The target is the BRO-N domain-containing protein of Campylobacter helveticus.

Target sequence: MNKELIFQREGQEIRIIKDESGEPLFCLRDICDSLKMENPANIKNAILKEFELPILNICSFDTGYGIKEFTMITEPQLYFILMRSDKPKARDFRQWVIN

Starting nanobody, numbered sequentially rather than by an antibody scheme: QVQLQESGGGLVQSGGSLRLSCAASRNISRFKAIGWYRQAPGNQRELVASIIGKNYIYYVDSVKGRFTISRDIAENTVYLQMNSLNPEDTAVYYCKGIERIRGSIYDYWGKGTQVTVSS

A model of the two together, with the target as the first chain:
Amino acid sequence: MNKELIFQREGQEIRIIKDESGEPLFCLRDICDSLKMENPANIKNAILKEFELPILNICSFDTGYGIKEFTMITEPQLYFILMRSDKPKARDFRQWVIN
Amino acid sequence: QVQLQESGGGLVQSGGSLRLSCAASRNISRFKAIGWYRQAPGNQRELVASIIGKNYIYYVDSVKGRFTISRDIAENTVYLQMNSLNPEDTAVYYCKGIERIRGSIYDYWGKGTQVTVSS
Repeated sequence: MNKELIFQREGQEIRIIKDESGEPLFCLRDICDSLKMENPANIKNAILKEFELPILNICSFDTGYGIKEFTMITEPQLYFILMRSDKPKARDFRQWVIN
Repeated sequence: QVQLQESGGGLVQSGGSLRLSCAASRNISRFKAIGWYRQAPGNQRELVASIIGKNYIYYVDSVKGRFTISRDIAENTVYLQMNSLNPEDTAVYYCKGIERIRGSIYDYWGKGTQVTVSS
């Protein structure tokens, strides 16, 4: 997997990699932090249930304090999260993807 | 920029059916997701049904088997067919769409249409 397309929003970075098909995978924790969603585990479980998946993709990143694993979501899974949110945070996504 | 306009709401007896329409001011094939929220008095809005990408369809558990979301790209319209309605379905129904333009993500909301289900 290609790593390290990083987008910055309000001092937060969103880690993005590409899978073998070239499709983006988004770090769920970074998305949740950016949207101020407090419980990534609940969001992860909603995705697993809805998409009928046993697990989500995992990618390792060097945090500067060691290599840690992070849950990664697909672009359709991102849009599922965004469709569930009625908060105005989706308007702020413009800054996230300006490149 | 994009306008969404709902129609088809109204008063219906329990057990009845309604079909909601959401007309878009431009080509709905460009939406990455489009669907329906509802909000009953005193409650938060909830996502009811959505088309995500080409073919993925979400329904909230309380409407599975009763509601069907569909779209007609030629008419630029998304529909919500609501069958076997009960009073708990009473709400304002909102159309919501998500568009991605040059890496930016935009959401659009309609103004809503009232659905009232009498017992």

All structures and binding effects here are predicted, not measured, and could be mistaken.

Under I34L+G35E, the predicted affinity moves downward. The binder's Ile34 and Gly35, in CDR1, only graze target Met83, and the variant cannot be placed reliably. A carboxylate may be unwelcome beside that hydrophobic side chain, though either swap could be responsible. The starting sequence remains the working design.

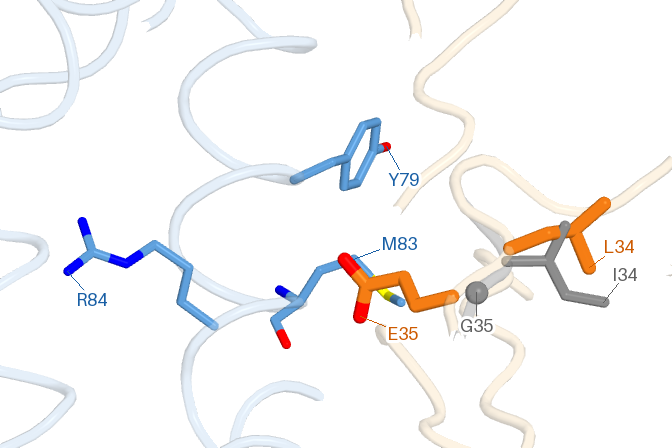
I34L+G35E laid onto the earlier pose near target Tyr79, Met83 and Arg84, with old side chains gray, new ones orange and target residues blue. Each close-up shows one of several predicted models, with close polar atoms joined by dashes; only those that persist from model to model count as bonds in the text.

The next design carries I57L+Y106I, and its computed affinity holds about steady. In the binder, Ile57 of CDR2 has no lasting contact, while Tyr106 of CDR3 rests against target Arg94. The new pose is uncertain, but neither original side chain seems essential. Neither swap is kept.

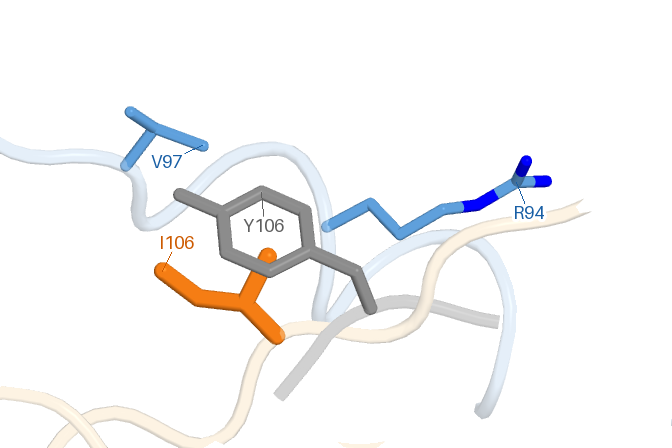
Y106I beside target Arg94 and Val97.

The A33R+G103E variant is predicted to lose affinity and is dropped. The binder's Ala33 lies against target Met83, and its Gly103 brushes target Val97. Arginine may be too large and polar for the alanine's place, but without a dependable pose that is conjecture, and the glutamate could also contribute.

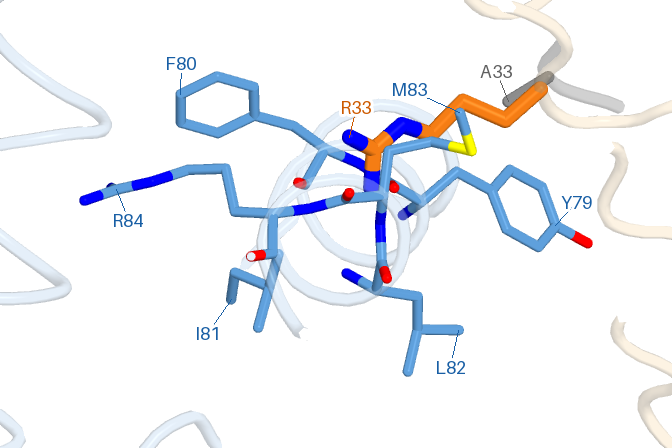
A33R laid onto the earlier pose, with target Tyr79 through Arg84.

There is reason to expect that R100Y leaves binding about as strong as before. The swap removes a salt bridge between the binder's Arg100, in CDR3, and target Glu75, and the tyrosine's position is unresolved. Either the bridge is worth little or the ring compensates. The working design keeps arginine.

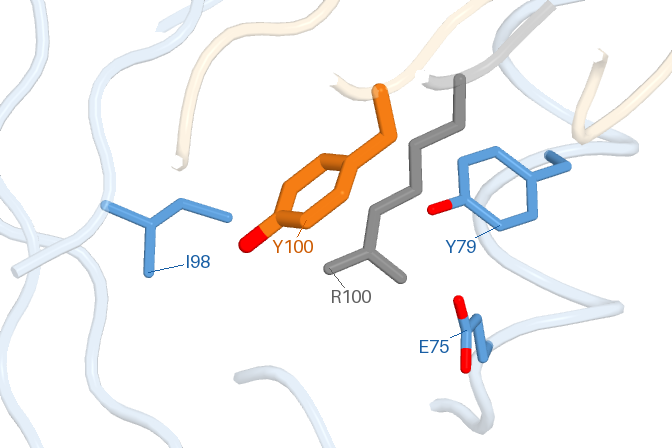
R100Y with target Glu75, Tyr79 and Ile98.

For Y106N, the prediction is essentially no change in affinity. The smaller asparagine scarcely reaches target Arg94, against which the tyrosine packs, again suggesting that this contact adds little. The swap is not carried forward.

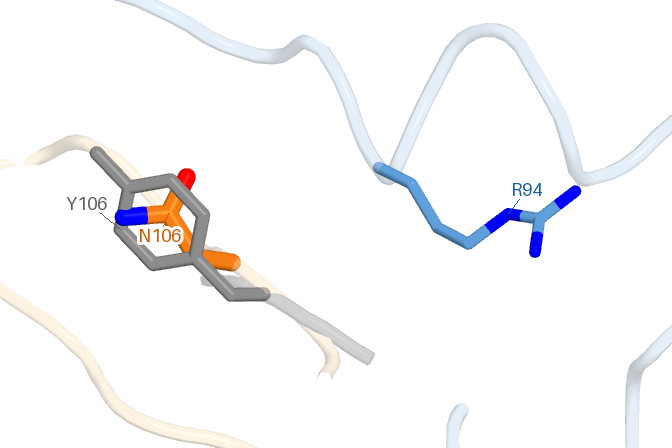
Y106N next to target Arg94.

The calculations indicate that G53V+I101V strongly favors complex formation. The binder's Gly53, in CDR2, has no steady partner, whereas Val53 sits against target Glu75 and Pro76. The pose shifts: binder Lys32 forms a salt bridge with target Glu75, and binder Lys54 pairs with target Glu23 while leaning on Pro76. Binder position 101 makes no lasting contact before or after. Valine's compact hydrophobic surface against the proline ring is the likelier explanation, although the swaps are not tested separately. This becomes the working design.

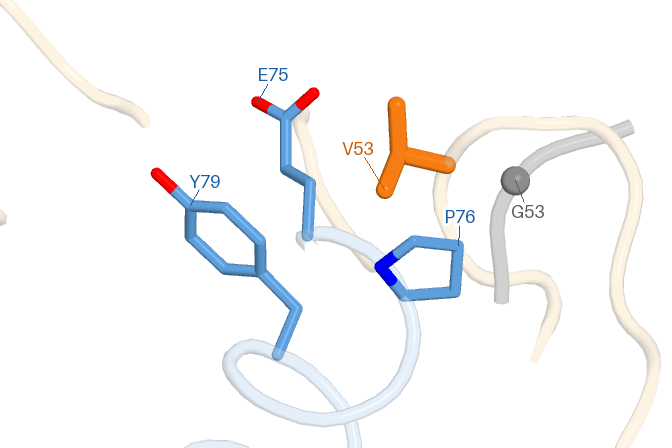
G53V with target Glu75, Pro76 and Tyr79.

Under Y56P+R100K, the modelled affinity moves sharply downward. The binder's Tyr56, in CDR2, hydrogen-bonds to both the backbone and side chain of target Glu50 and packs against Glu50 and Phe51. Proline, with no donor to offer, only skims Glu50. Binder position 100 trades a hydrogen bond to target Gln95 for a salt bridge with Glu75, while binder Lys32 loses its own in the shifted pose. Losing the tyrosine probably matters most, and both swaps are discarded.

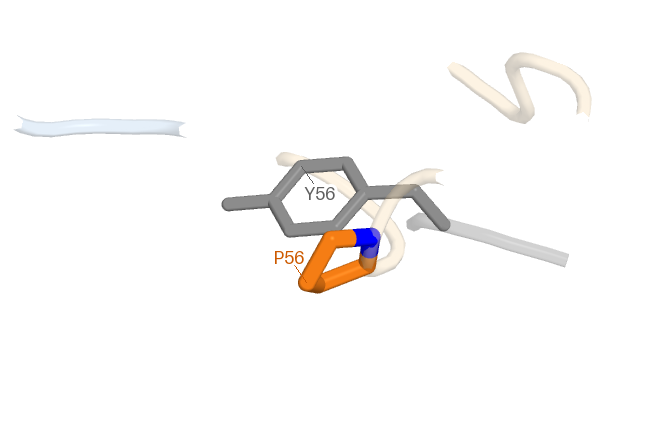
Y56P, with the old binder laid onto the new pose and no target residue near enough to draw.

With I52W+V53M in CDR2, the predicted affinity falls steeply. Both larger residues keep their predecessors' partners: Trp52 adds target Phe51 and a hydrogen bond to the Pro76 backbone, and Met53 adds target Tyr79. However, binder Lys54 leaves target Glu23 and Pro76, and binder Lys96 loses its bond to the target's Met83 backbone. The extra bulk seems to displace better interactions than it creates, and the working design stands.

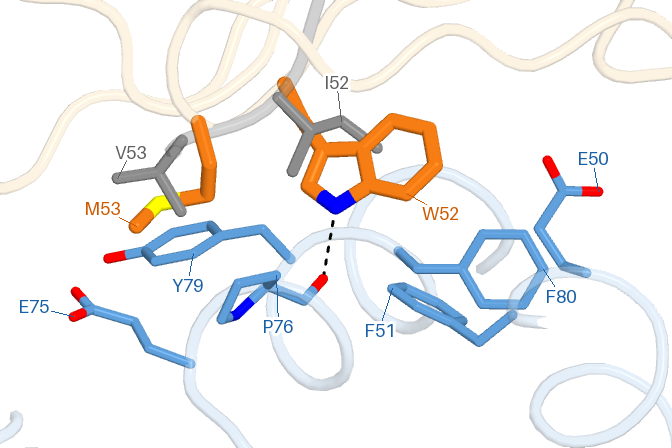
I52W+V53M among target Phe51, Glu75, Pro76, Tyr79 and Phe80.

The I52V+K54G variant loses affinity in the model. Valine, a carbon shorter, still touches target Pro76 and Tyr79 but no longer Phe80. Glycine gives up the lysine's salt bridge to target Glu23 and its contact with Pro76. Either loss could explain the result, and neither swap is retained.

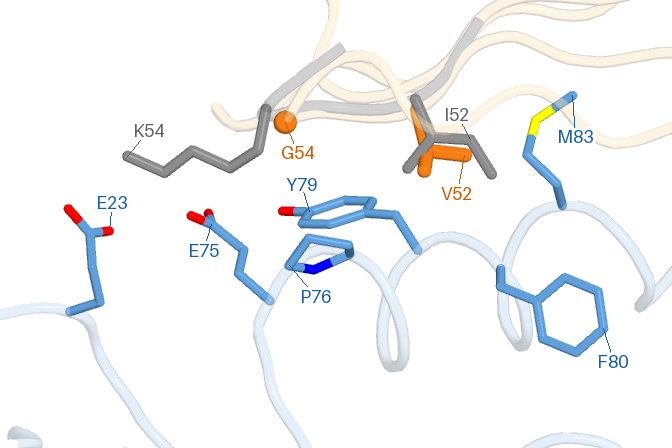
I52V+K54G with target Glu23, Pro76, Tyr79 and Phe80.

V53S+I105L is expected to make binding much weaker. The small, polar Ser53 hardly meets the target, and the salt bridges from binder Lys32 and Lys54 disappear. In CDR3, Leu105 keeps target Tyr79 and Phe93, exchanges Leu82 and Arg91 for Trp96, and moves its backbone hydrogen bond from Arg91 to Arg94. This fits the idea that valine helps seat CDR2, though the CDR3 rearrangement may also cost something. The design is set aside.

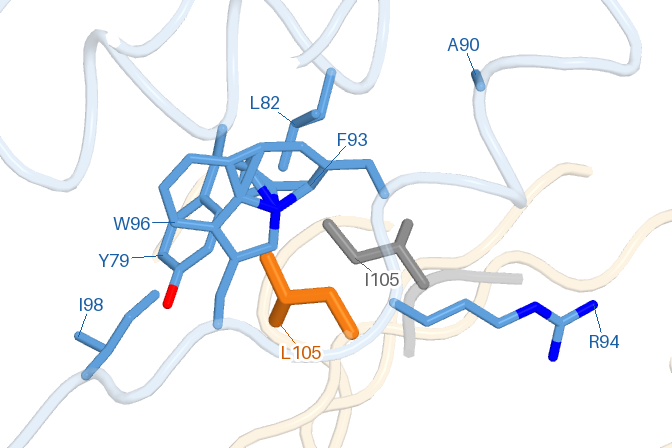
I105L among target Tyr79, Leu82, Phe93, Arg94 and Trp96.

For I34L+I52V, the predicted outcome is a loss of affinity. Binder position 34 remains at the fringe of target Met83, while Val52 again falls short of target Phe80. The pose shifts, and binder Ile105 loses its backbone bond to target Arg91. Both designs with Val52 suggest that reaching Phe80 matters, but neither isolates it, and I34L also appears in an earlier loss. The working design is unchanged.

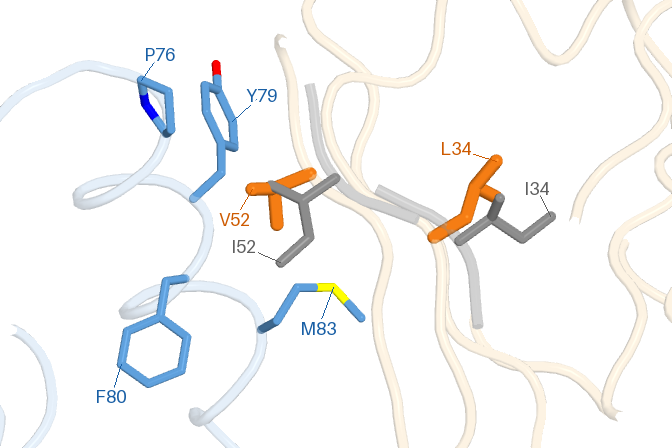
I34L+I52V with target Pro76, Tyr79, Phe80 and Met83.

By calculation, K96W strongly disfavors the complex. The binder's Lys96, at the base of CDR3, donates hydrogen bonds to the backbone of target Leu82, Met83 and Ser85, where a helix ends. Exposed carbonyls at a helix end suit an ammonium group well. Tryptophan keeps only the packing against Met83, and as the pose shifts, framework Tyr37 and Leu47 lose contacts with target Arg84. This lone swap makes a good case for the lysine, which stays.

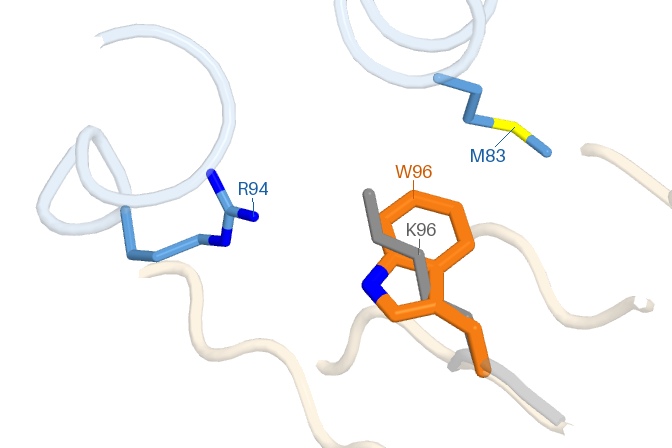
K96W near target Met83 and Arg94, with the old binder laid onto the new pose.

Under Y56R+I98M, the computed affinity moves downward. Arg56 retains the target's Glu50 backbone and Phe51 but loses the side-chain hydrogen bond and packing with Glu50. Met98, in CDR3, covers target Tyr79, Leu82 and Met83 as isoleucine does. Yet the pose shifts, and binder Tyr37 and Lys96 lose hydrogen bonds to the helix end, which may account for the decline. Neither swap is adopted.

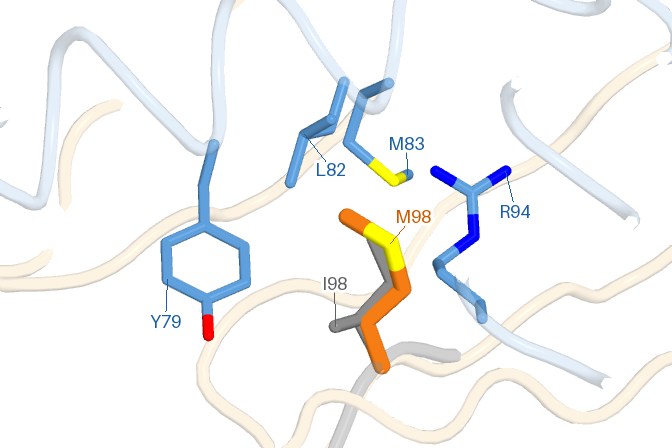
I98M near target Tyr79, Leu82 and Met83, with the old binder laid onto the new pose.

The binder is next modified through R100Y+G103H, and its predicted affinity rises. Tyr100 gives up the arginine's hydrogen bond to target Gln95 and only grazes Tyr79, while His103, like the glycine, just brushes target Arg94. These contacts do not explain the gain. R100Y alone is neutral in the starting background, but that does not establish which swap helps here. Both enter the working design.

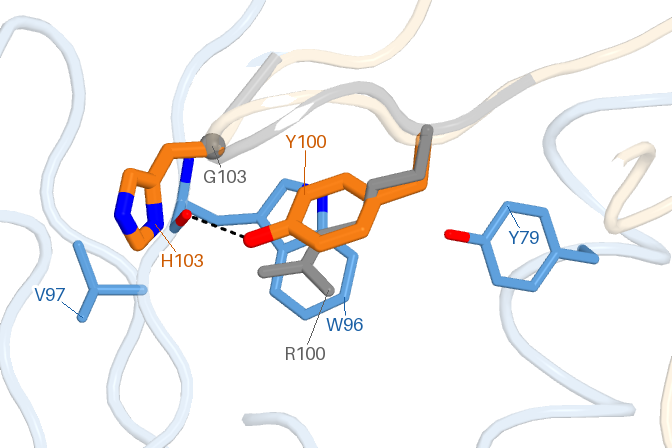
R100Y+G103H near target Tyr79, Trp96 and Val97, with the old binder laid onto the new pose.

The S50I+S104Y variant is predicted to lose a great deal of affinity. Ile50, in CDR2, packs against target Phe80 and Met83, where serine hardly reaches Met83, and binder position 104 stays marginal to target Phe93. Meanwhile, the binder's Lys32, Leu47 and Lys54 lose contacts with target Glu75, Met83 and Pro76, respectively. Added bulk may again be unseating its neighbors, and the design is dropped.

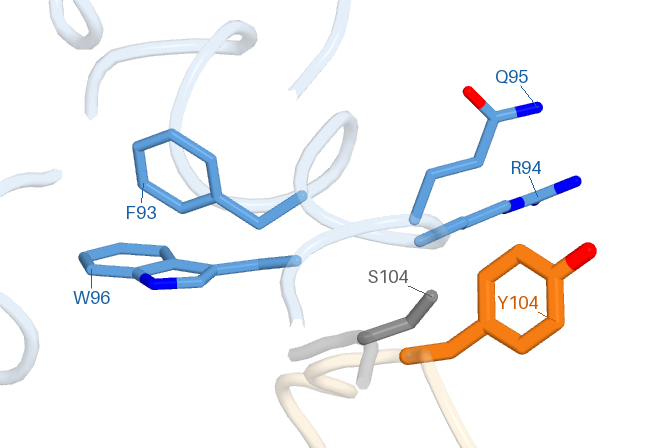
S104Y beside target Phe93, Arg94, Gln95 and Trp96.

There is reason to expect that Y56R+Y59W makes binding far weaker. Arg56 now forms a salt bridge with target Glu50 but lacks the tyrosine's packing there. Binder position 59, previously without a steady partner, gains only a glancing contact with Glu50. The binder's Tyr37 and Lys96 also lose contacts at the helix end. Charge pairing appears a poor substitute for the aromatic ring, although tryptophan may share the blame. Both tyrosines stay.

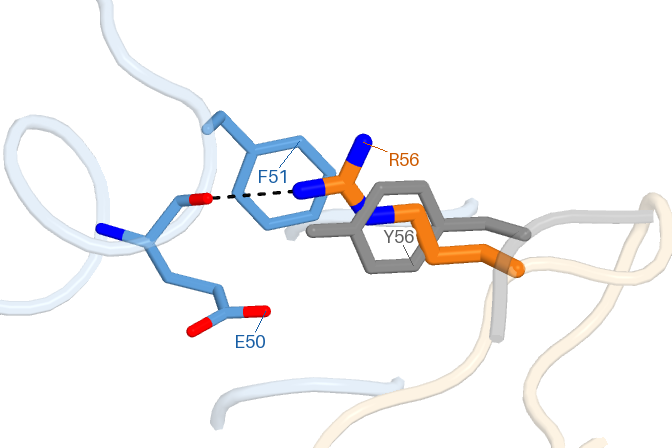
Y56R with target Glu50 and Phe51.

For G35A+Y100E, the prediction is a large loss of affinity. Ala35 still only grazes target Met83, while Glu100 meets target Phe7 in a shifted pose. Binder Tyr37 and Lys96 lose hydrogen bonds to the backbone of target Arg84 and Leu82, respectively. A carboxylate may sit poorly among aromatic residues, or position 35 may have no room for a side chain. Neither swap is kept.

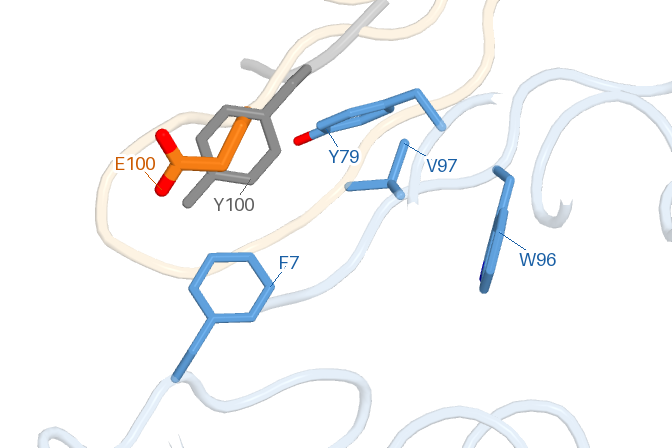
Y100E with target Phe7, Tyr79, Trp96 and Val97.

The calculations indicate that S104T favors complex formation. The binder's Ser104 only brushes target Phe93, whereas threonine packs against target Ala90. Its added methyl suits a small hydrophobic partner, and its branching may steady CDR3. The swap joins the working design.

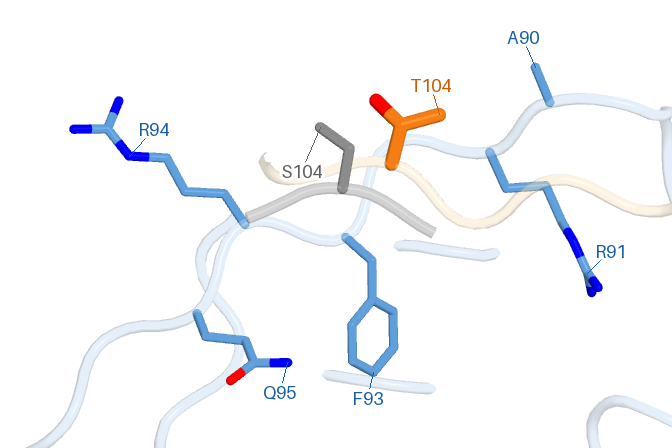
S104T with target Ala90, Arg91 and Phe93.

The best design overall is G53V+R100Y+I101V+G103H+S104T, predicted to bind far better than the start and with a confidently modelled interface.

Final sequence: QVQLQESGGGLVQSGGSLRLSCAASRNISRFKAIGWYRQAPGNQRELVASIIVKNYIYYVDSVKGRFTISRDIAENTVYLQMNSLNPEDTAVYYCKGIEYVRHTIYDYWGKGTQVTVSS

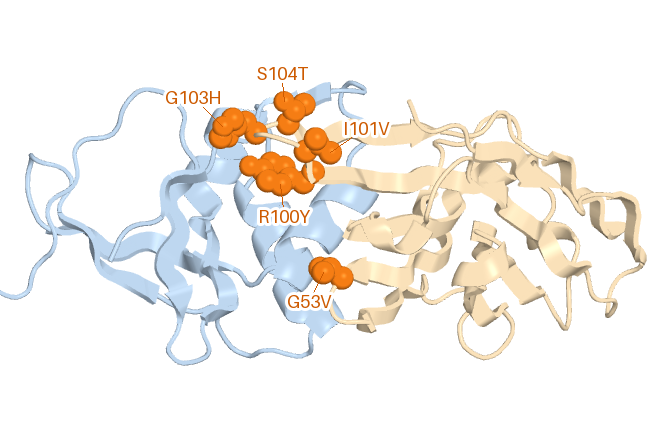
The final complex, with the target pale blue, the binder pale orange and side chains that differ from the start as orange spheres.

The predictions favor a binder that covers the target helix from Glu75 to Arg84 with modest hydrophobic side chains: Ala33 and Leu47 against target Met83, Ile98 over Tyr79, Leu82 and Met83, Ile52 reaching Phe80, and Val53 against Pro76. Polar groups hold the edges. The binder's Lys96 and Tyr37 donate hydrogen bonds to the helix end, its Tyr56 offers a ring and hydroxyl to target Glu50, and its Lys32 and Lys54 pair with target Glu75 and Glu23.

In the final model, CDR3 also follows the target from Lys89 to Gln95. The binder's His103, Ile105 and Asp107 make backbone hydrogen bonds there, while its aromatic Tyr100 lies against target Phe93 and its compact Thr104 against Ala90. Binder position 106 appears tolerant, at least in the starting design.

The predictions disfavor tryptophan in place of binder Lys96. Less certainly, since those swaps come in pairs, they disfavor replacing the binder's Tyr56 or Lys54, enlarging positions 33, 35 or 50, going larger or smaller than Ile52 and Val53, and putting an acid at 100. Extra contacts tend not to pay when they cost the hydrogen bonds at the helix end or the flanking salt bridges.